The target is a BrnT family toxin from Thalassospira: MYEWDDSKNKLNAEKHGVAFEQMERFDWDTAFIIPDDRHTELRWFAIGFIGHRVYAVAFAERGDKVRIISLRKANKREQKRYSDVQT

The starting binder is a nanobody (VHH), numbered sequentially rather than by an antibody scheme: QVQLQESGGGVVGPGGSLRLACAFSGRTSGAGTEAWFRQTPGEERDFVAAIQWNNGITSYGDFVEGRFTITRDNAKNTVNLQMNFLKPEDTADYYCAALVIDDDGSPRIYWGQGTQVTVSS

The predicted pose of the binder on its target:
Amino acid sequence: MYEWDDSKNKLNAEKHGVAFEQMERFDWDTAFIIPDDRHTELRWFAIGFIGHRVYAVAFAERGDKVRIISLRKANKREQKRYSDVQT
Amino acid sequence: QVQLQESGGGVVGPGGSLRLACAFSGRTSGAGTEAWFRQTPGEERDFVAAIQWNNGITSYGDFVEGRFTITRDNAKNTVNLQMNFLKPEDTADYYCAALVIDDDGSPRIYWGQGTQVTVSS
């Protein structure tokens, strides 16, 4: 289902305080999802809940799996964007 | 299994219009995003437009400059791209894609095979 580089997961946990394993709890049903074309590789960006908090995840397609690139708590700008689309 | 089929490509003169359609078949779940991309040989895919499944929010690549409109037709289960004021620079293979949440709650990305748009000078 999900895949990631273990070294990048450790760096993400050190930098952002959340490990990629938390994606098992990500609420895709209410997530806001868009393509992210700021990179040479196509990536996707999603904002959604893990528990009571809104998170931002960057991910890419890898075969039939989703590769997690970064995961962090959503900042104020992203939280507002998420709130606006949820009405 | 989700399947995507593009149609509507062709040859048009500068300033012309084309309407692309992406037929979506298979099981649908809650959240998801449908999008159009384009690719010129030897280059990476460019994001053209996206529409969020459950709320209809759209987004566009900067080069679109208000010329294209993405819409979803639930009755036909299609996503359409209306392209107006076409320029030779818009010549490319156009691909539709869908990010869909599968039965197990995990995201999956599906691609169509592409449809060619040629804007002749």

The site centers on the toxin's strands and adjoining loops. The binder's CDR3 covers a hydrophobic patch including target Trp28, Ile33, Trp44, Phe59 and Val66. CDR1 and CDR2 meet the target backbone around Ala31, CDR2 reaches target Val85, and the framework rests against target Pro35 and Leu42. All structures and effects on binding here are computed, not measured. Each mutant is made from, and compared with, the incumbent, the best design so far.

The first mutant combines L99K, P107T and R108Q in CDR3 and ranks far lower. In the incumbent, Leu99 lies against target Ile33, Trp44 and Phe59, Pro107 against target Tyr2, Trp28 and Val66, and Arg108 against target Asp64. The mutant cannot be placed reliably, perhaps because charged and polar groups suit that greasy patch poorly.

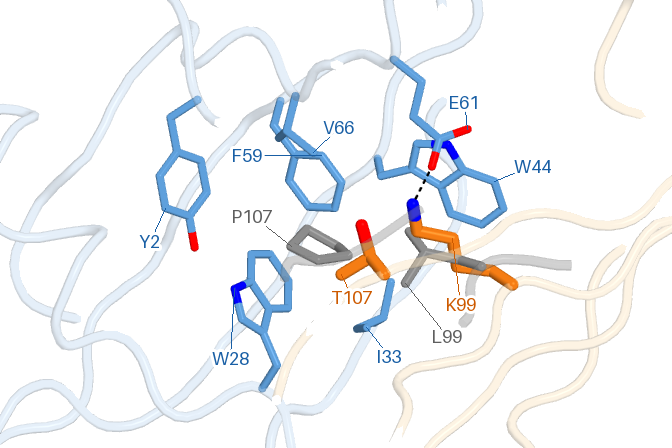
L99K and P107T near target Trp28, Trp44 and Phe59, with old side chains gray, new ones orange and target residues blue. These views use one predicted model apiece and draw its polar contacts as dashes; only those that persist from model to model count as bonds in the text.

S106L with I109V is predicted to stabilize the complex, and both CDR3 edits carry forward. Binder Ser106 touched target Met1, whereas leucine meets Tyr2. The smaller Val109 keeps target Trp44 and Glu61, and binder Pro107 trades target Tyr2 for Phe59. Added nonpolar surface may help, but neither edit is tested alone.

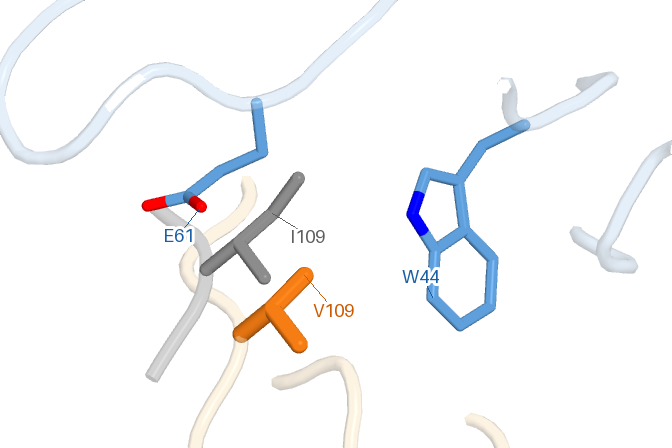
I109V beside target Trp44 and Glu61.

Together, I101F, G105Q and V109P are predicted to be very harmful. Binder Ile101 sat against target Trp28, which Gly105 only grazed, and no dependable pose remains. Extra bulk near that tryptophan, or a proline constraining the backbone at 109, could distort CDR3.

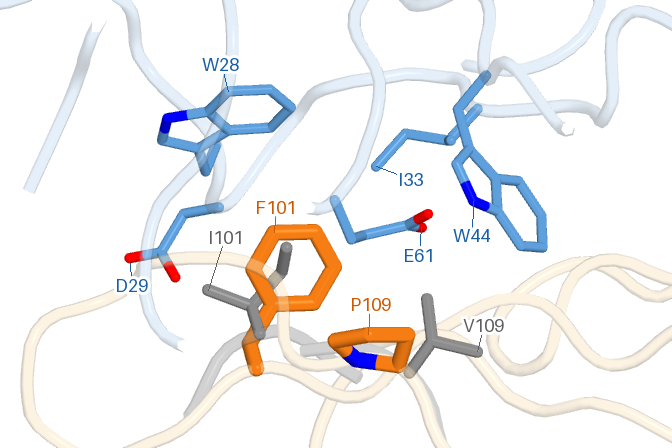
I101F and V109P with target Trp28, Trp44 and Glu61.

I57L plus I101S underperforms badly in silico. The binder's isoleucines covered target Val85 and Trp28, respectively. Serine would offer the tryptophan little nonpolar surface, though without a trustworthy model that is only an inference.

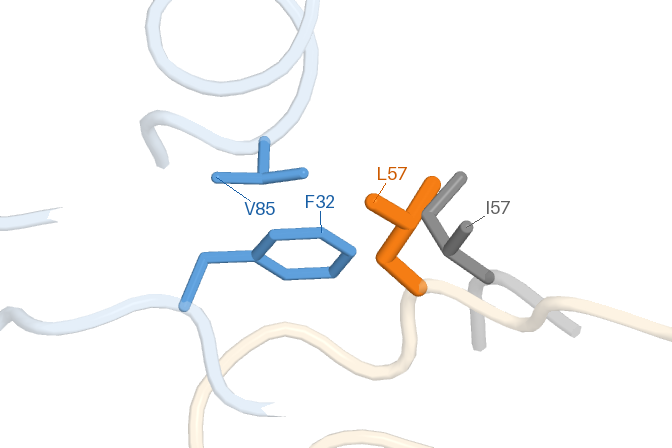
I57L near target Phe32 and Val85.

L99Y and P107S are expected to reduce affinity sharply. Both bring hydroxyls to where the binder had nonpolar contact with target Phe59, and serine also gives up proline's rigidity. Either could explain why the placement becomes uncertain.

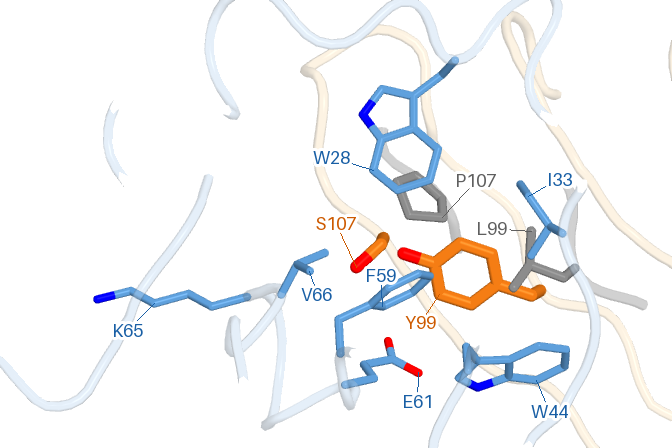
L99Y and P107S among target Trp28, Trp44, Phe59 and Val66.

The L106Q, P107K mutant ranks far lower. Binder Leu106 had target Tyr2 as its partner, while Pro107 nestled among target Trp28, Phe59 and Val66. No convincing pose emerges, plausibly because burying lysine there is costly.

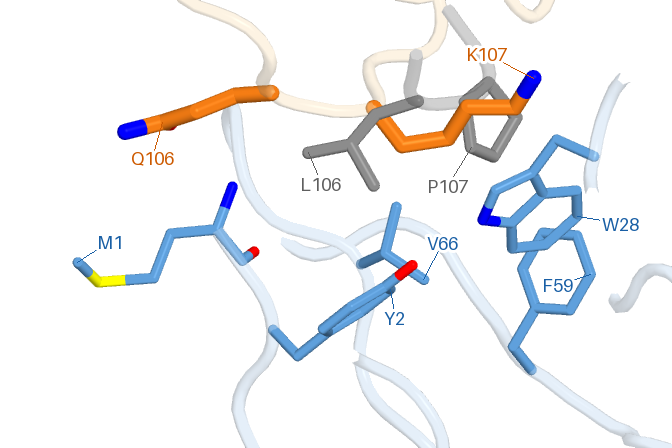
L106Q and P107K near target Tyr2, Trp28 and Phe59.

Combining I101V, G105S and P107I is predicted to destabilize the complex greatly. All three binder positions bordered target Trp28, and the new geometry is unresolved. Valine and isoleucine are still hydrophobic, which suggests that shape or loop conformation matters too.

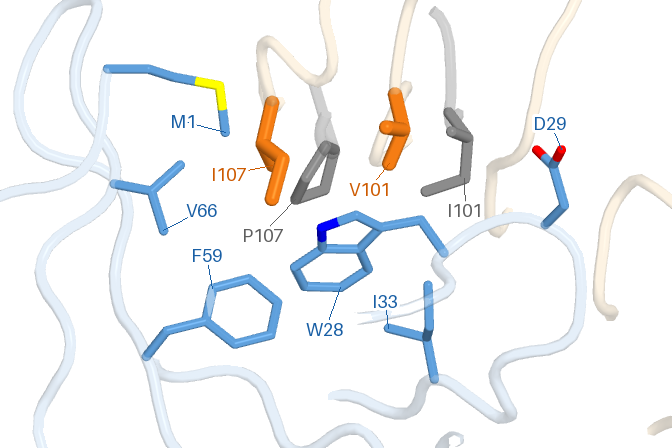
I101V and P107I with target Trp28, Phe59 and Val66.

G32N in CDR1 and N55S in CDR2 are expected to enhance affinity, and they join the incumbent. Binder Gly32 had no lasting contact, but asparagine hydrogen-bonds to the backbone of target Ala31 and touches target Ile33. Ser55 simply retains target Val85, so Asn32 looks the likelier contributor, although the pair is not separated.

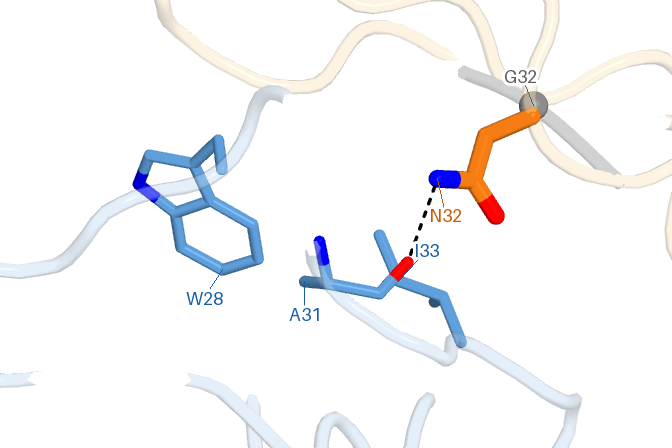
G32N beside target Trp28, Ala31 and Ile33.

N32T with P107Y is predicted to be very harmful. The binder gives up the asparagine that bonded to target Ala31, and tyrosine may be too large for proline's niche by target Trp28 and Phe59. The mutant's pose is too uncertain to confirm this.

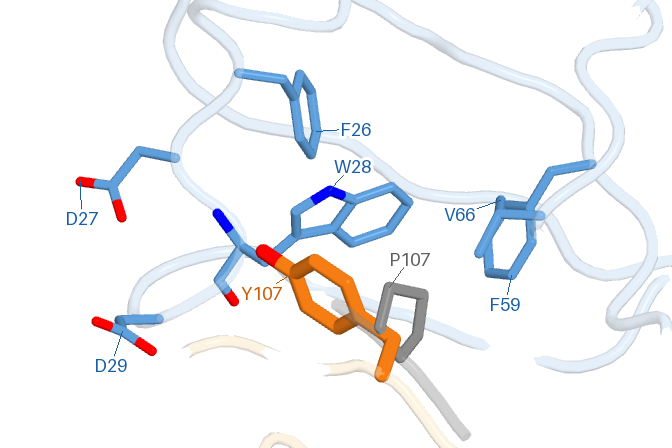
P107Y laid onto the incumbent's pose, near target Trp28, Phe59 and Val66.

N32D and I57H together rank lower. Binder Asp32 loses target Ala31 and Ile33, while His57 shifts from target Val85 to Phe32. Aspartate resembles asparagine in shape, but its side chain cannot donate a hydrogen bond, which could explain the lost backbone contact.

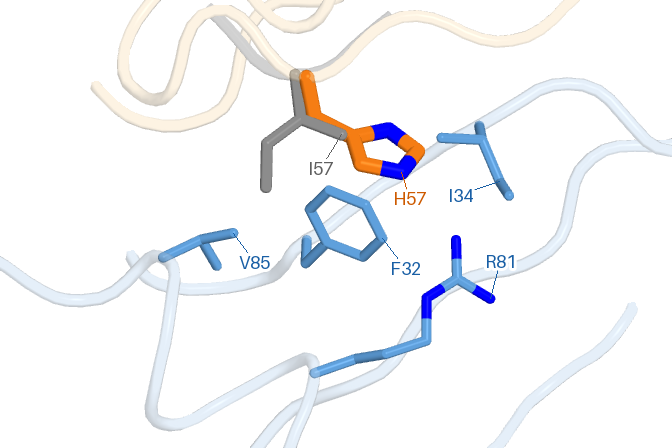
I57H near target Phe32 and Val85.

A mutant carrying S55L, L99I and L106F underperforms in silico. Binder Leu55 still meets target Val85, but Ile99 loses target Phe59. Phe106 keeps target Met1 and Tyr2 but misses Val66, all of which the incumbent's leucine reaches. A new contact between framework Phe37 and target Trp44 apparently fails to compensate.

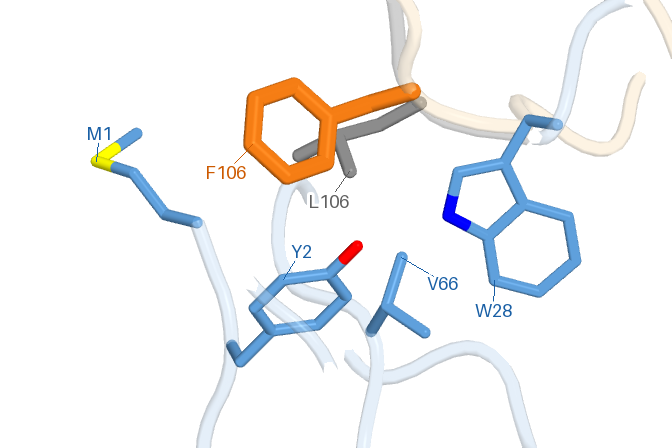
L106F with target Met1, Tyr2 and Val66.

S55W plus I101Y ranks far lower. Yet binder Trp55 and Tyr101 hydrogen-bond to the target backbone at Val85 and Trp28, respectively, and binder Arg108 gains a salt bridge to target Glu61. The contacts do not explain this result.

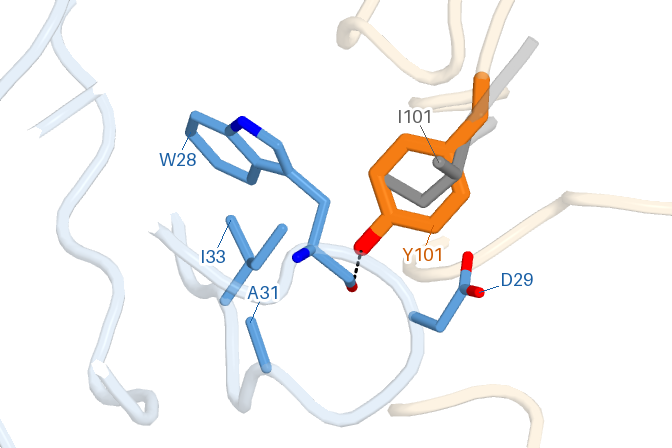
I101Y beside target Trp28 and Ile33.

E34M, Q52Y and N54R are predicted to be helpful, giving a new incumbent. In CDR2, Gln52 touched target Phe32 and bonded to the Ile33 backbone. Tyrosine spreads across target Ala31, Phe32 and Val85, hydrogen-bonding to the Ala31 backbone and to Gln86. Previously unengaged binder position 54 now bonds to target Gln86, and Ser55 to the target's Val85 backbone. CDR2 seems to bridge strand and helix better, while Met34 in CDR1, like the glutamate before it, makes no persistent contact.

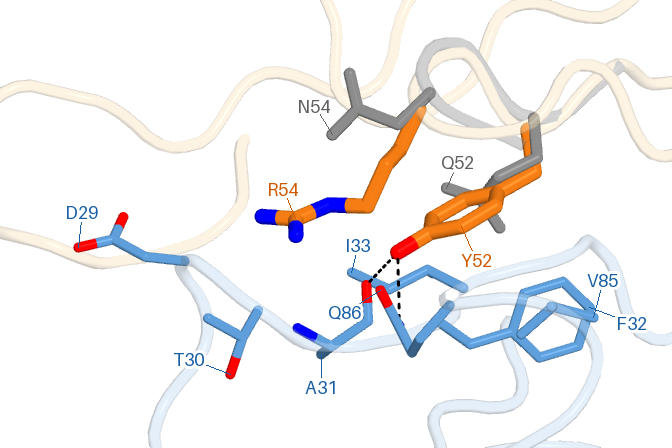
Q52Y and N54R with target Ala31, Phe32, Val85 and Gln86.

Y52V with S55N is expected to reduce affinity. Binder Val52 retains only target Phe32, Asn55 touches target Val85 without the backbone bond, and Arg54 lets go of target Gln86. Valine probably lacks the reach to support this network.

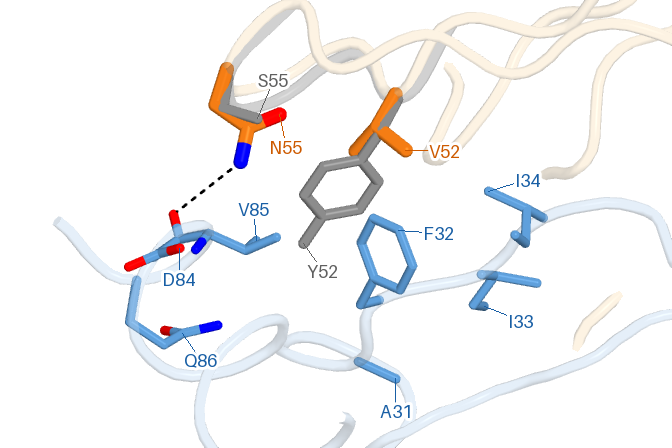
Y52V and S55N near target Phe32, Val85 and Gln86.

L99F and R108K are predicted to destabilize the complex strongly. Binder Phe99 has the same partners as leucine, and Lys108, like arginine, only brushes the target around Glu61 and Gly63. Crowding by the ring is possible, but the contacts show no clear cause.

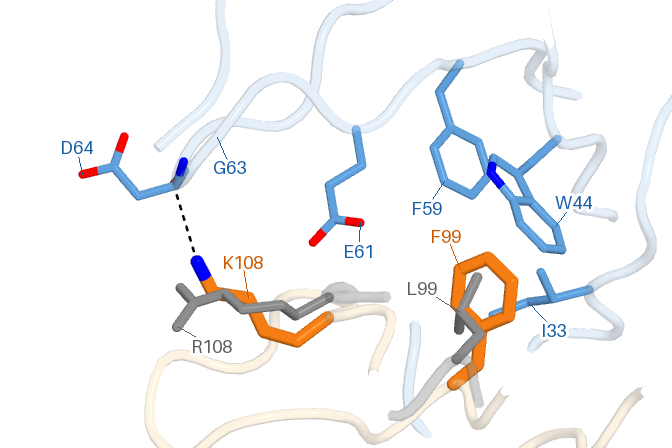
L99F and R108K with target Ile33, Trp44, Phe59 and Glu61.

With Y52I, D104A and V109I, the design ranks lower. Binder Ile52 meets target Phe32 and Ile34 but lacks tyrosine's hydrogen bonds, and Ser55 loses its bond to target Val85. That seems to outweigh a new bond from the binder's Ile109 backbone to target Glu61. Position 104 stays unengaged.

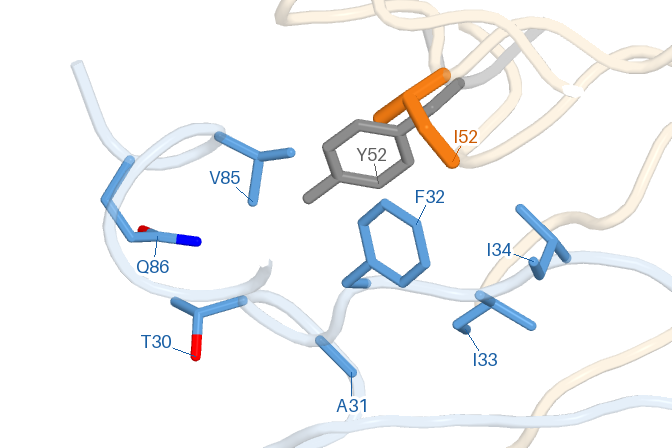
Y52I near target Phe32, Ile34 and Val85.

I101L plus P107A underperforms by a wide margin in silico. Binder Leu101 still contacts target Trp28, but Ala107 keeps only target Phe59, losing Trp28 and Val66. Alanine likely underfills the space that proline's ring occupied.

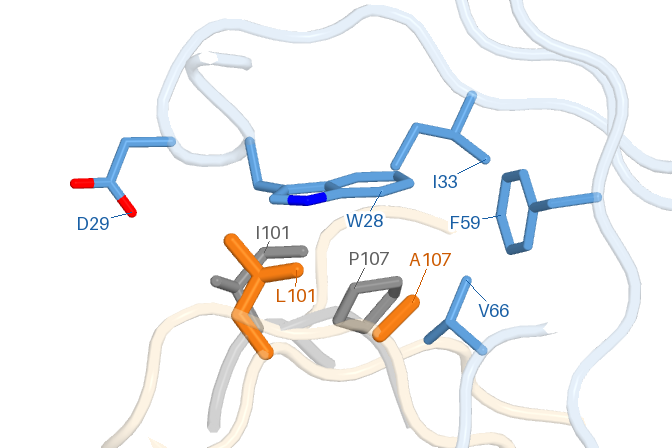
I101L and P107A among target Trp28, Phe59 and Val66.

T33R, L106F and R108Y are expected to reduce affinity greatly. Binder Thr33 bonded to the backbone of target Ile33, Leu106 lay against target Met1 and Tyr2, and Arg108 was peripheral. A long arginine may not fit threonine's spot, but there is no reliable pose to check.

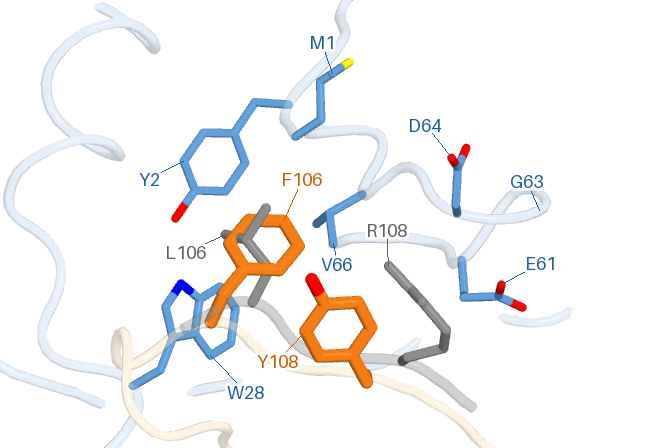
L106F and R108Y near target Met1, Tyr2 and Glu61.

The best design overall carries G32N, E34M, Q52Y, N54R, N55S, S106L and I109V, and ranks far higher than the start, with a confidently predicted interface: QVQLQESGGGVVGPGGSLRLACAFSGRTSGANTMAWFRQTPGEERDFVAAIYWRSGITSYGDFVEGRFTITRDNAKNTVNLQMNFLKPEDTADYYCAALVIDDDGLPRVYWGQGTQVTVSS

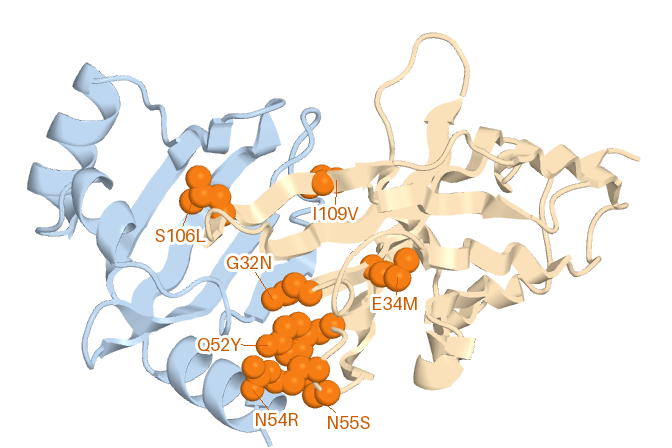
The final complex, target pale blue and binder pale orange, with side chains that differ from the start as orange spheres.

Against this target, the predictions favor a closely fitted, nonpolar CDR3: Leu99 on target Ile33, Trp44 and Phe59, Ile101 on target Trp28, and Pro107 among target Trp28, Phe59 and Val66, flanked by binder Leu106 and Val109. Every mutant altering 99, 101 or 107 ranks lower, even with conservative replacements, although each carries other edits too.

In CDR1 and CDR2, they favor hydrogen bonds to the target backbone from small polar Asn32, Thr33 and Ser55, with aromatic Tyr52 spanning target Ala31 and Gln86 and the long Arg54 also reaching Gln86. Framework Phe37, Phe47 and Trp111 supply aromatic cover for target Pro35 and Leu42. They argue against charge, polarity or extra bulk at the core CDR3 positions, aspartate at binder position 32, and short aliphatic side chains at 52.